The target was a CdiI immunity protein domain-containing protein from Micromonospora.

Target sequence: MPFETLTYLAQWFHQDYDLLAPTPADLVRDFLATEEPQTVEELRRDLDQLAATDPTEEEVRALWLDHARSSYDPVQHGSSYLEWIRQIREIVAAGS

Starting minibinder sequence: MPEGFSREEYIEYNREALVLLDQRLARLEEALAAGTMSPGTVAARRESVEKLKARIEQEIAELQ

The two are predicted to dock like this:
């Protein structure tokens, strides 16, 4: 299935995920610090592959919320789904 | 219980979350042993994961 590792990251955002980290970005950083290098590389490839499709807001919403069942909705926190994917990609790039 | 879940689906979703949290605990112990994460950081993250696990376990118990 496409985007398996991005889906796995999204599942870290279970209900009450704010017990795990102060911000959603911090939870992504914790994922990168905790997971094996192969998993982090798979995440990077998933993010690059997703970006290459030039997705709409609704396509990213469907992946992050409906498919992955994440409890973090970036729109409810003043961001957008595309901005959130861009932010994750930036965090992953910084950790390389 | 979030909309879109049957009771049984929500229990299984939460059990899957418990598996992922146990994997994270194992990774934290590896990081402690390897010295790639400070003991204070490992302890804080372990505590947070254990609190979330306890909430999830309680939710499952209340639904059964």
């Amino acid at each position: 299935m496409p985007f398996e590792t991005l889906t796995y990251l999204a599942q870290w955002f279970h209900q009450d995920y704010d017990l795990l980290a102060p911000t959603p970005a911090d939870l992504v950083r914790d994922f990168l610090a905790t997971e094996e290098p192969q998993t982090v590389e798979e995440l990077r490839r998933d993010l690059d592959q997703l970006a290459a499709t030039d997705p709409t807001e609704e396509e990213v919403r469907a992946l992050w919320l409906d498919h992955a069942r994440s409890s973090y909705d970036p729109v409810q926190h003043g961001s957008s789904y595309l901005e959130w994917i861009r932010q994750i990609r930036e965090i992953v790039a910084a950790g390389s | 219980m979030p909309e879109g879940f049957s009771r049984e689906e929500y229990i299984e979703y939460n059990r899957e979350a418990l598996v992922l949290l146990d994997q994270r605990l194992a990774r934290l112990e590896e990081a402690l042993a390897a010295g790639t994460m400070s003991p204070g950081t490992v302890a804080a993250r372990r505590e947070s994961v254990e609190k979330l696990k306890a909430r999830i376990e309680q939710e499952i118990a209340e639904l059964q």

Nothing here was measured; all structures and effects on binding are computed predictions.

## Variant 1: positions 5, 6 and 20

Leucine in place of Phe5, threonine in place of Ser6 and isoleucine in place of Leu20 together boosted predicted binding greatly over the starting design. On binder helix 1, Leu20 had rested against target Tyr8 alone, whereas isoleucine also reached target Gln11 and Trp12. In the binder's opening loop, Leu5 only grazed target Arg69, against which phenylalanine had packed, and position 6 made no lasting contact in either form. Better coverage of the target's aromatic residues may have helped, but no change was tested alone. This variant became the parent, the base for subsequent changes.

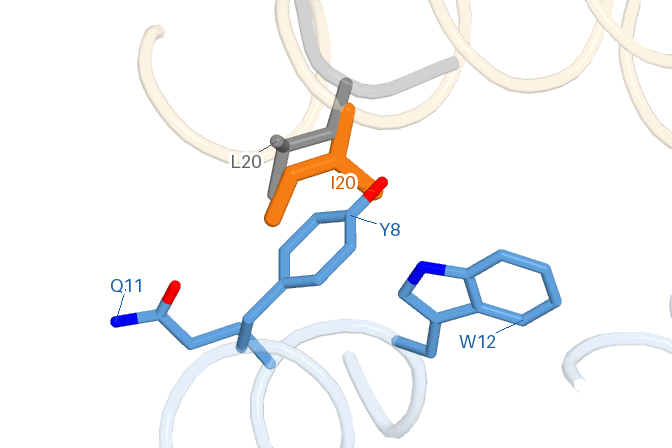
Isoleucine (orange) in place of binder Leu20 (gray), with target Tyr8, Gln11 and Trp12 (blue). Each close-up shows one of several predicted models, with close polar atoms joined by dashes; the text goes by what most predictions agree on, which may be fewer bonds.

## Variant 2: position 17

Once methionine was introduced in place of Ala17 on helix 1, the modelled interaction strengthened. Alanine had touched only target His14, while methionine lay against both His14 and Trp12. Its long, flexible, nonpolar side chain probably filled space between these rings that a methyl group could not. The change was carried forward.

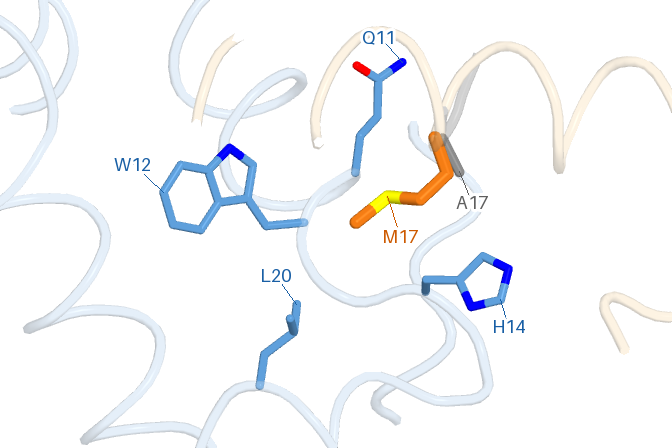
Methionine in place of binder Ala17, with target Gln11, Trp12, His14 and Leu20.

## Variant 3: positions 17 and 52

With leucine in place of Met17 and tyrosine in place of Leu52, predicted binding was far worse than the parent's. Met17 had spanned target Trp12 and His14, and Leu52, on helix 2, had met target Leu19 and Leu20. The variant could not be placed reliably on the target, so shorter reach at 17 and excess bulk at 52 were only possible explanations. The parent was kept.

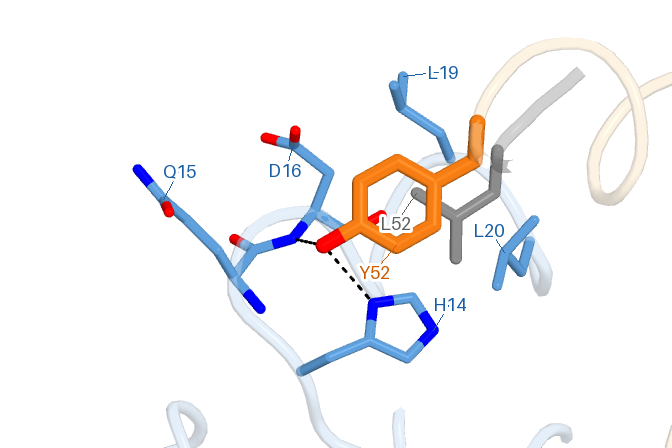
Tyrosine in place of binder Leu52, with target His14, Gln15, Asp16, Leu19 and Leu20.

## Variant 4: position 24

Against the parent, the variant with leucine in place of Arg24 lost heavily on computed affinity. This helix 1 arginine had lain against target Trp12 and formed a salt bridge with target Asp30. No dependable complex emerged, but leucine lacks arginine's length and polar tip, both of which may have mattered. The change was dropped.

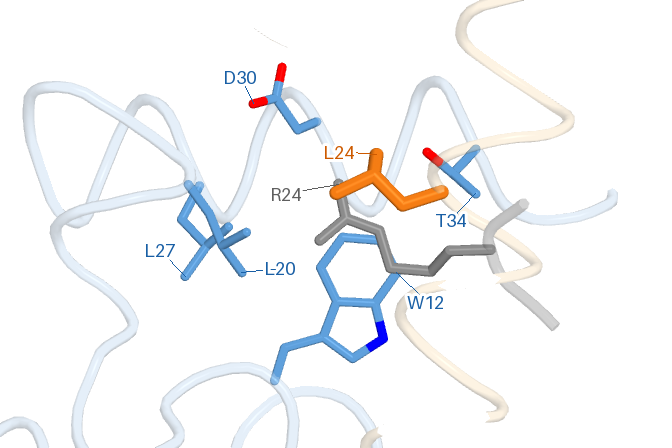
Leucine in place of binder Arg24, with target Trp12, Leu20, Leu27, Asp30 and Thr34.

## Variant 5: position 48

In the predictions, alanine in place of Ser48 appeared to be about neutral. Both small side chains, on helix 2, only brushed target Leu19 and Leu20, suggesting that the serine hydroxyl contributed little. The parent stayed as it was.

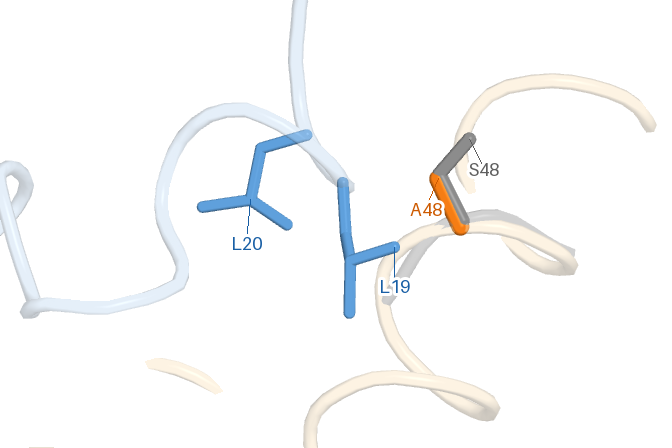
Alanine in place of binder Ser48, with target Leu19 and Leu20.

## Variant 6: positions 5, 17 and 24

Once the binder carried phenylalanine in place of Leu5, alanine in place of Met17 and lysine in place of Arg24, the modelled interaction weakened sharply. Its new contacts were uncertain. Both Met17 and Arg24 had leaned on target Trp12, so shortening them may have uncovered that ring. None of the changes was retained.

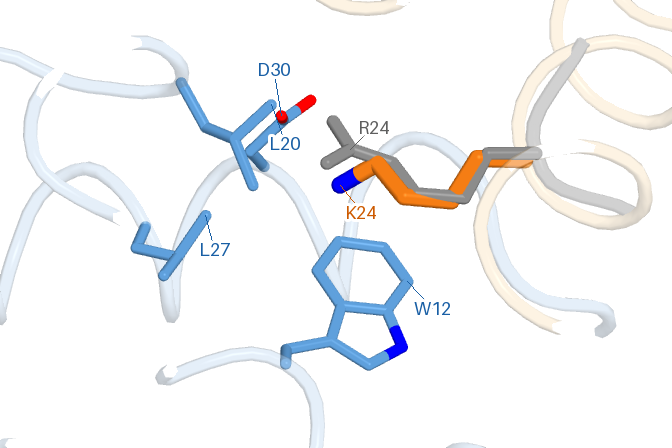
Lysine in place of binder Arg24, overlaid on the parent's pose, with target Trp12, Leu20, Leu27 and Asp30.

## Variant 7: positions 17 and 24

With alanine in place of Met17 and lysine in place of Arg24, expected binding was far below the parent's. Again no trustworthy complex was obtained, so the preceding loss did not require phenylalanine at position 5. Alanine undid an earlier gain, and lysine kept the charge but not arginine's flat, hydrogen-bonding guanidinium group. Their effects were not separated, and both were discarded.

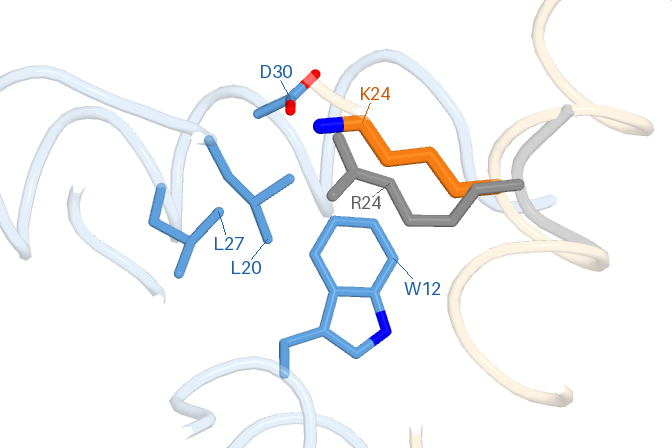
Lysine in place of binder Arg24, superimposed on the parent's pose beside target Trp12, Leu20, Leu27 and Asp30.

## Variant 8: positions 24 and 52

The variant with methionine in place of Arg24 and isoleucine in place of Leu52 lost to the parent by a wide margin on predicted affinity. Its position on the target was unresolved. Methionine could not reproduce the salt bridge to target Asp30, and isoleucine, branched nearer the backbone, may have fitted target Leu19 and Leu20 less well. Neither change was kept.

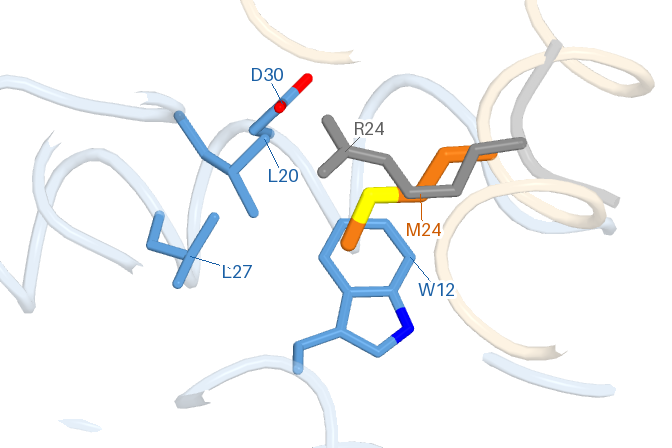
Methionine in place of binder Arg24, overlaid on the parent's pose, with target Trp12, Leu20, Leu27 and Asp30.

## Variant 9: positions 20 and 45

Methionine in place of Ile20, with valine in place of Arg45, appeared to compromise computed binding severely. Ile20 had covered target Tyr8, Gln11 and Trp12, while Arg45, on helix 2, had formed a salt bridge with target Asp30. The new contacts could not be established, but a short, uncharged valine could not maintain that pairing. The parent was retained.

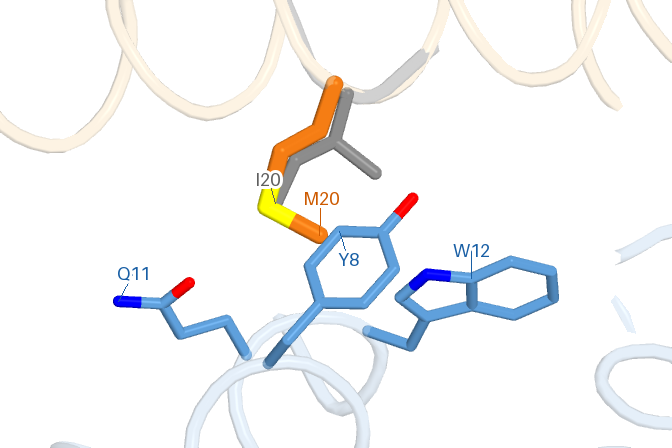
Methionine in place of binder Ile20, overlaid on the parent's pose, with target Tyr8, Gln11 and Trp12.

## Variant 10: positions 20 and 48

Once methionine was introduced in place of Ile20 and alanine in place of Ser48, the predicted interaction strengthened. Met20 kept the contacts with target Tyr8, Gln11 and Trp12, and Ala48 settled against target Leu20. Binder Leu21 now reached target Trp12, while binder Arg24 exchanged its salt bridge with target Asp30 for a hydrogen bond to target Thr34.

Because Ala48 alone had been neutral, the gain probably came from the more flexible methionine, by itself or together with alanine. This also pointed to Val45 as the likely liability in variant 9. Both changes entered the new parent.

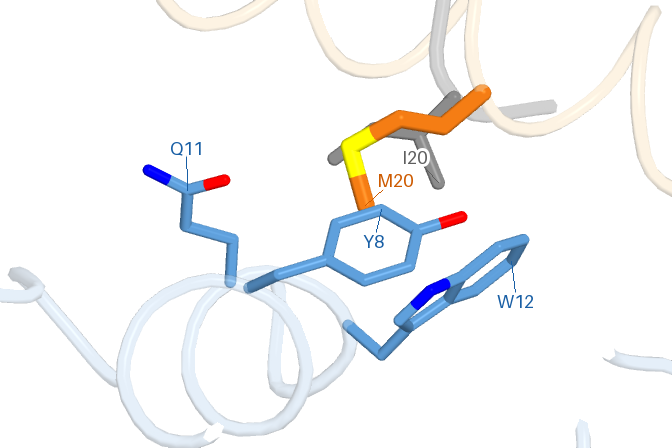
Methionine in place of binder Ile20, with target Tyr8, Gln11 and Trp12.

## Variant 11: positions 16 and 47

With asparagine in place of Glu16 and alanine in place of Glu47, modelled binding was much worse than the parent's. Neither glutamate, on helices 1 and 2 respectively, had touched the target consistently, and the variant had no well-defined placement. Contacts therefore did not explain the loss. Both changes were dropped.

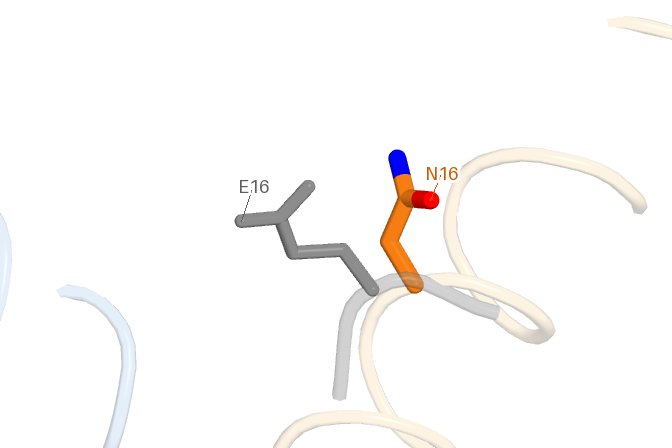
Asparagine in place of binder Glu16, with no target residue near enough to show.

## Variant 12: position 16

Against the parent, asparagine in place of Glu16 alone lost heavily on predicted affinity. Neither residue engaged the target steadily, yet binder Met17, Met20 and Leu21 all lost contact with target Trp12. Asparagine suits helices poorly and may have disturbed the segment presenting those side chains. Glu16 was kept.

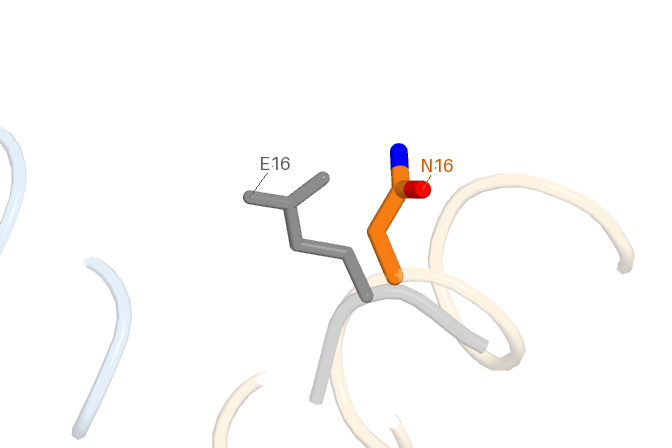
Asparagine in place of binder Glu16, too far from the target for any of its residues to appear.

## Variant 13: positions 5 and 52

Arginine in place of Leu5, with isoleucine in place of Leu52, was predicted to compromise binding greatly. In this parent, Leu5 rested on target Arg69, and Leu52 on target Asp16, Leu19 and Leu20. Without a reliable complex, charge repulsion from target Arg69 and a poorer fit at binder position 52 both remained conjectures. Neither change was adopted.

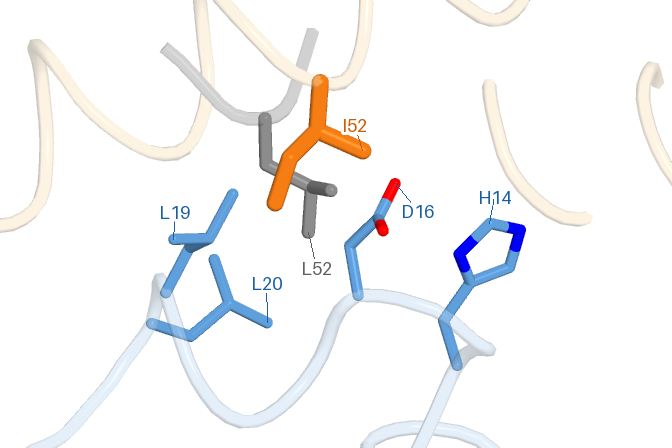
Isoleucine in place of binder Leu52, with target His14, Asp16, Leu19 and Leu20.

## Variant 14: position 24

When leucine was introduced in place of Arg24 in the current parent, the computed interaction weakened markedly. Leucine touched target Trp12 and Thr34 but could not make arginine's hydrogen bond to the latter. Binder Arg45 gained a hydrogen bond to that threonine, while binder Leu21 left target Trp12. Nonpolar contact alone thus seemed insufficient at position 24, and arginine stayed.

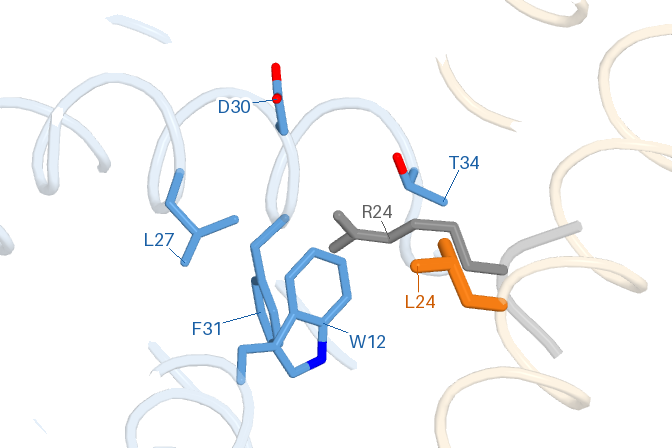
Leucine in place of binder Arg24, with target Trp12, Leu27, Asp30, Phe31 and Thr34.

## Variant 15: position 52

With glutamate in place of Leu52, predicted binding was far poorer than the parent's. Glutamate still touched target Asp16 and Leu20, but lost target Leu19 and brought a negative charge close to the aspartate. Binder Tyr13 and Asn14 also lost their contacts with target His14. Repulsion and reduced nonpolar packing probably outweighed the contacts gained elsewhere. Leucine was retained.

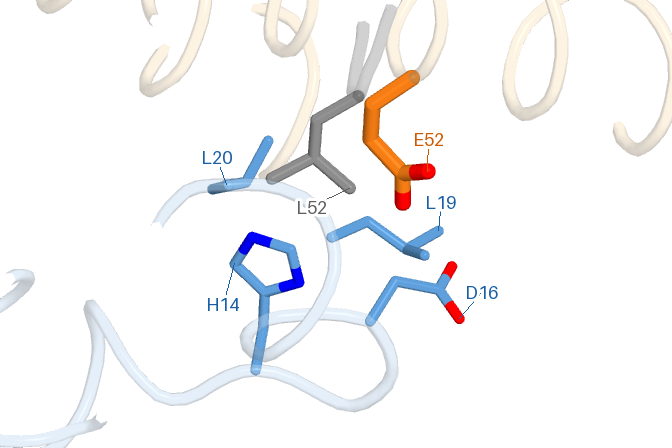
Glutamate in place of binder Leu52, with target His14, Asp16, Leu19 and Leu20.

## Variant 16: position 23

The variant with leucine in place of Gln23 fell far behind the parent on modelled affinity. This helix 1 glutamine had only skimmed target Tyr8, and leucine made no persistent contact. Binder Met17, Met20 and Leu21 again came away from target Trp12, suggesting an indirect effect that the local contacts did not explain. The change was not kept.

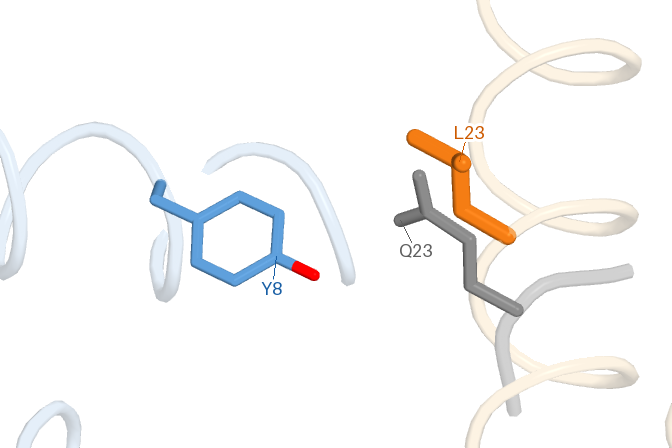
Leucine in place of binder Gln23, with target Tyr8.

## Final design and target preferences

Variant 10 was the best design overall, with far better predicted binding than the start and a confidently modelled interface. It carried Leu5, Thr6, Met17, Met20 and Ala48.

Final sequence: MPEGLTREEYIEYNREMLVMLDQRLARLEEALAAGTMSPGTVAARREAVEKLKARIEQEIAELQ

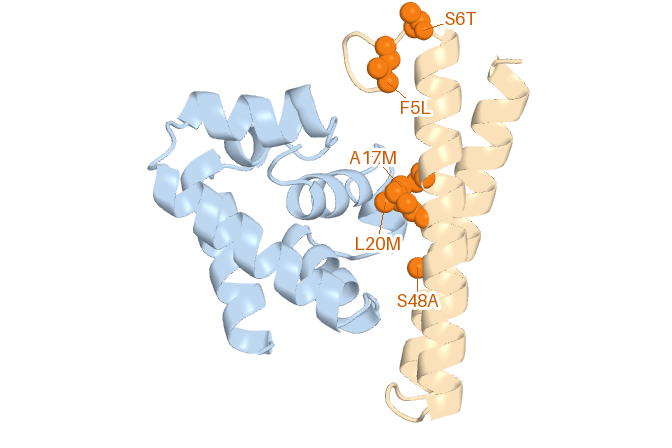
The final complex, with the target pale blue, the binder pale orange and side chains that differ from the start as orange spheres.

The predictions favored long, flexible, nonpolar side chains on helix 1 around target Trp12: binder Met17 extending to target His14, and Met20 to target Tyr8 and Gln11, with binder Leu21 alongside. They also favored arginine at binder position 24, combining packing on that tryptophan with a polar contact, and probably at 45, opposite target Asp30. On helix 2, leucine at 52 suited target Leu19 and Leu20, while 48 accepted serine or alanine. Hydrogen bonds from binder Tyr10 and Asn14 to target Gln15 and His14, and salt bridges from binder Arg27 and Arg55 to target Glu35 and Asp16, were present but never varied.

The predictions disfavored leucine at binder position 24 and a negative charge at 52. They also disfavored asparagine at 16 and leucine at 23, positions that hardly met the target but where these changes loosened the packing around target Trp12.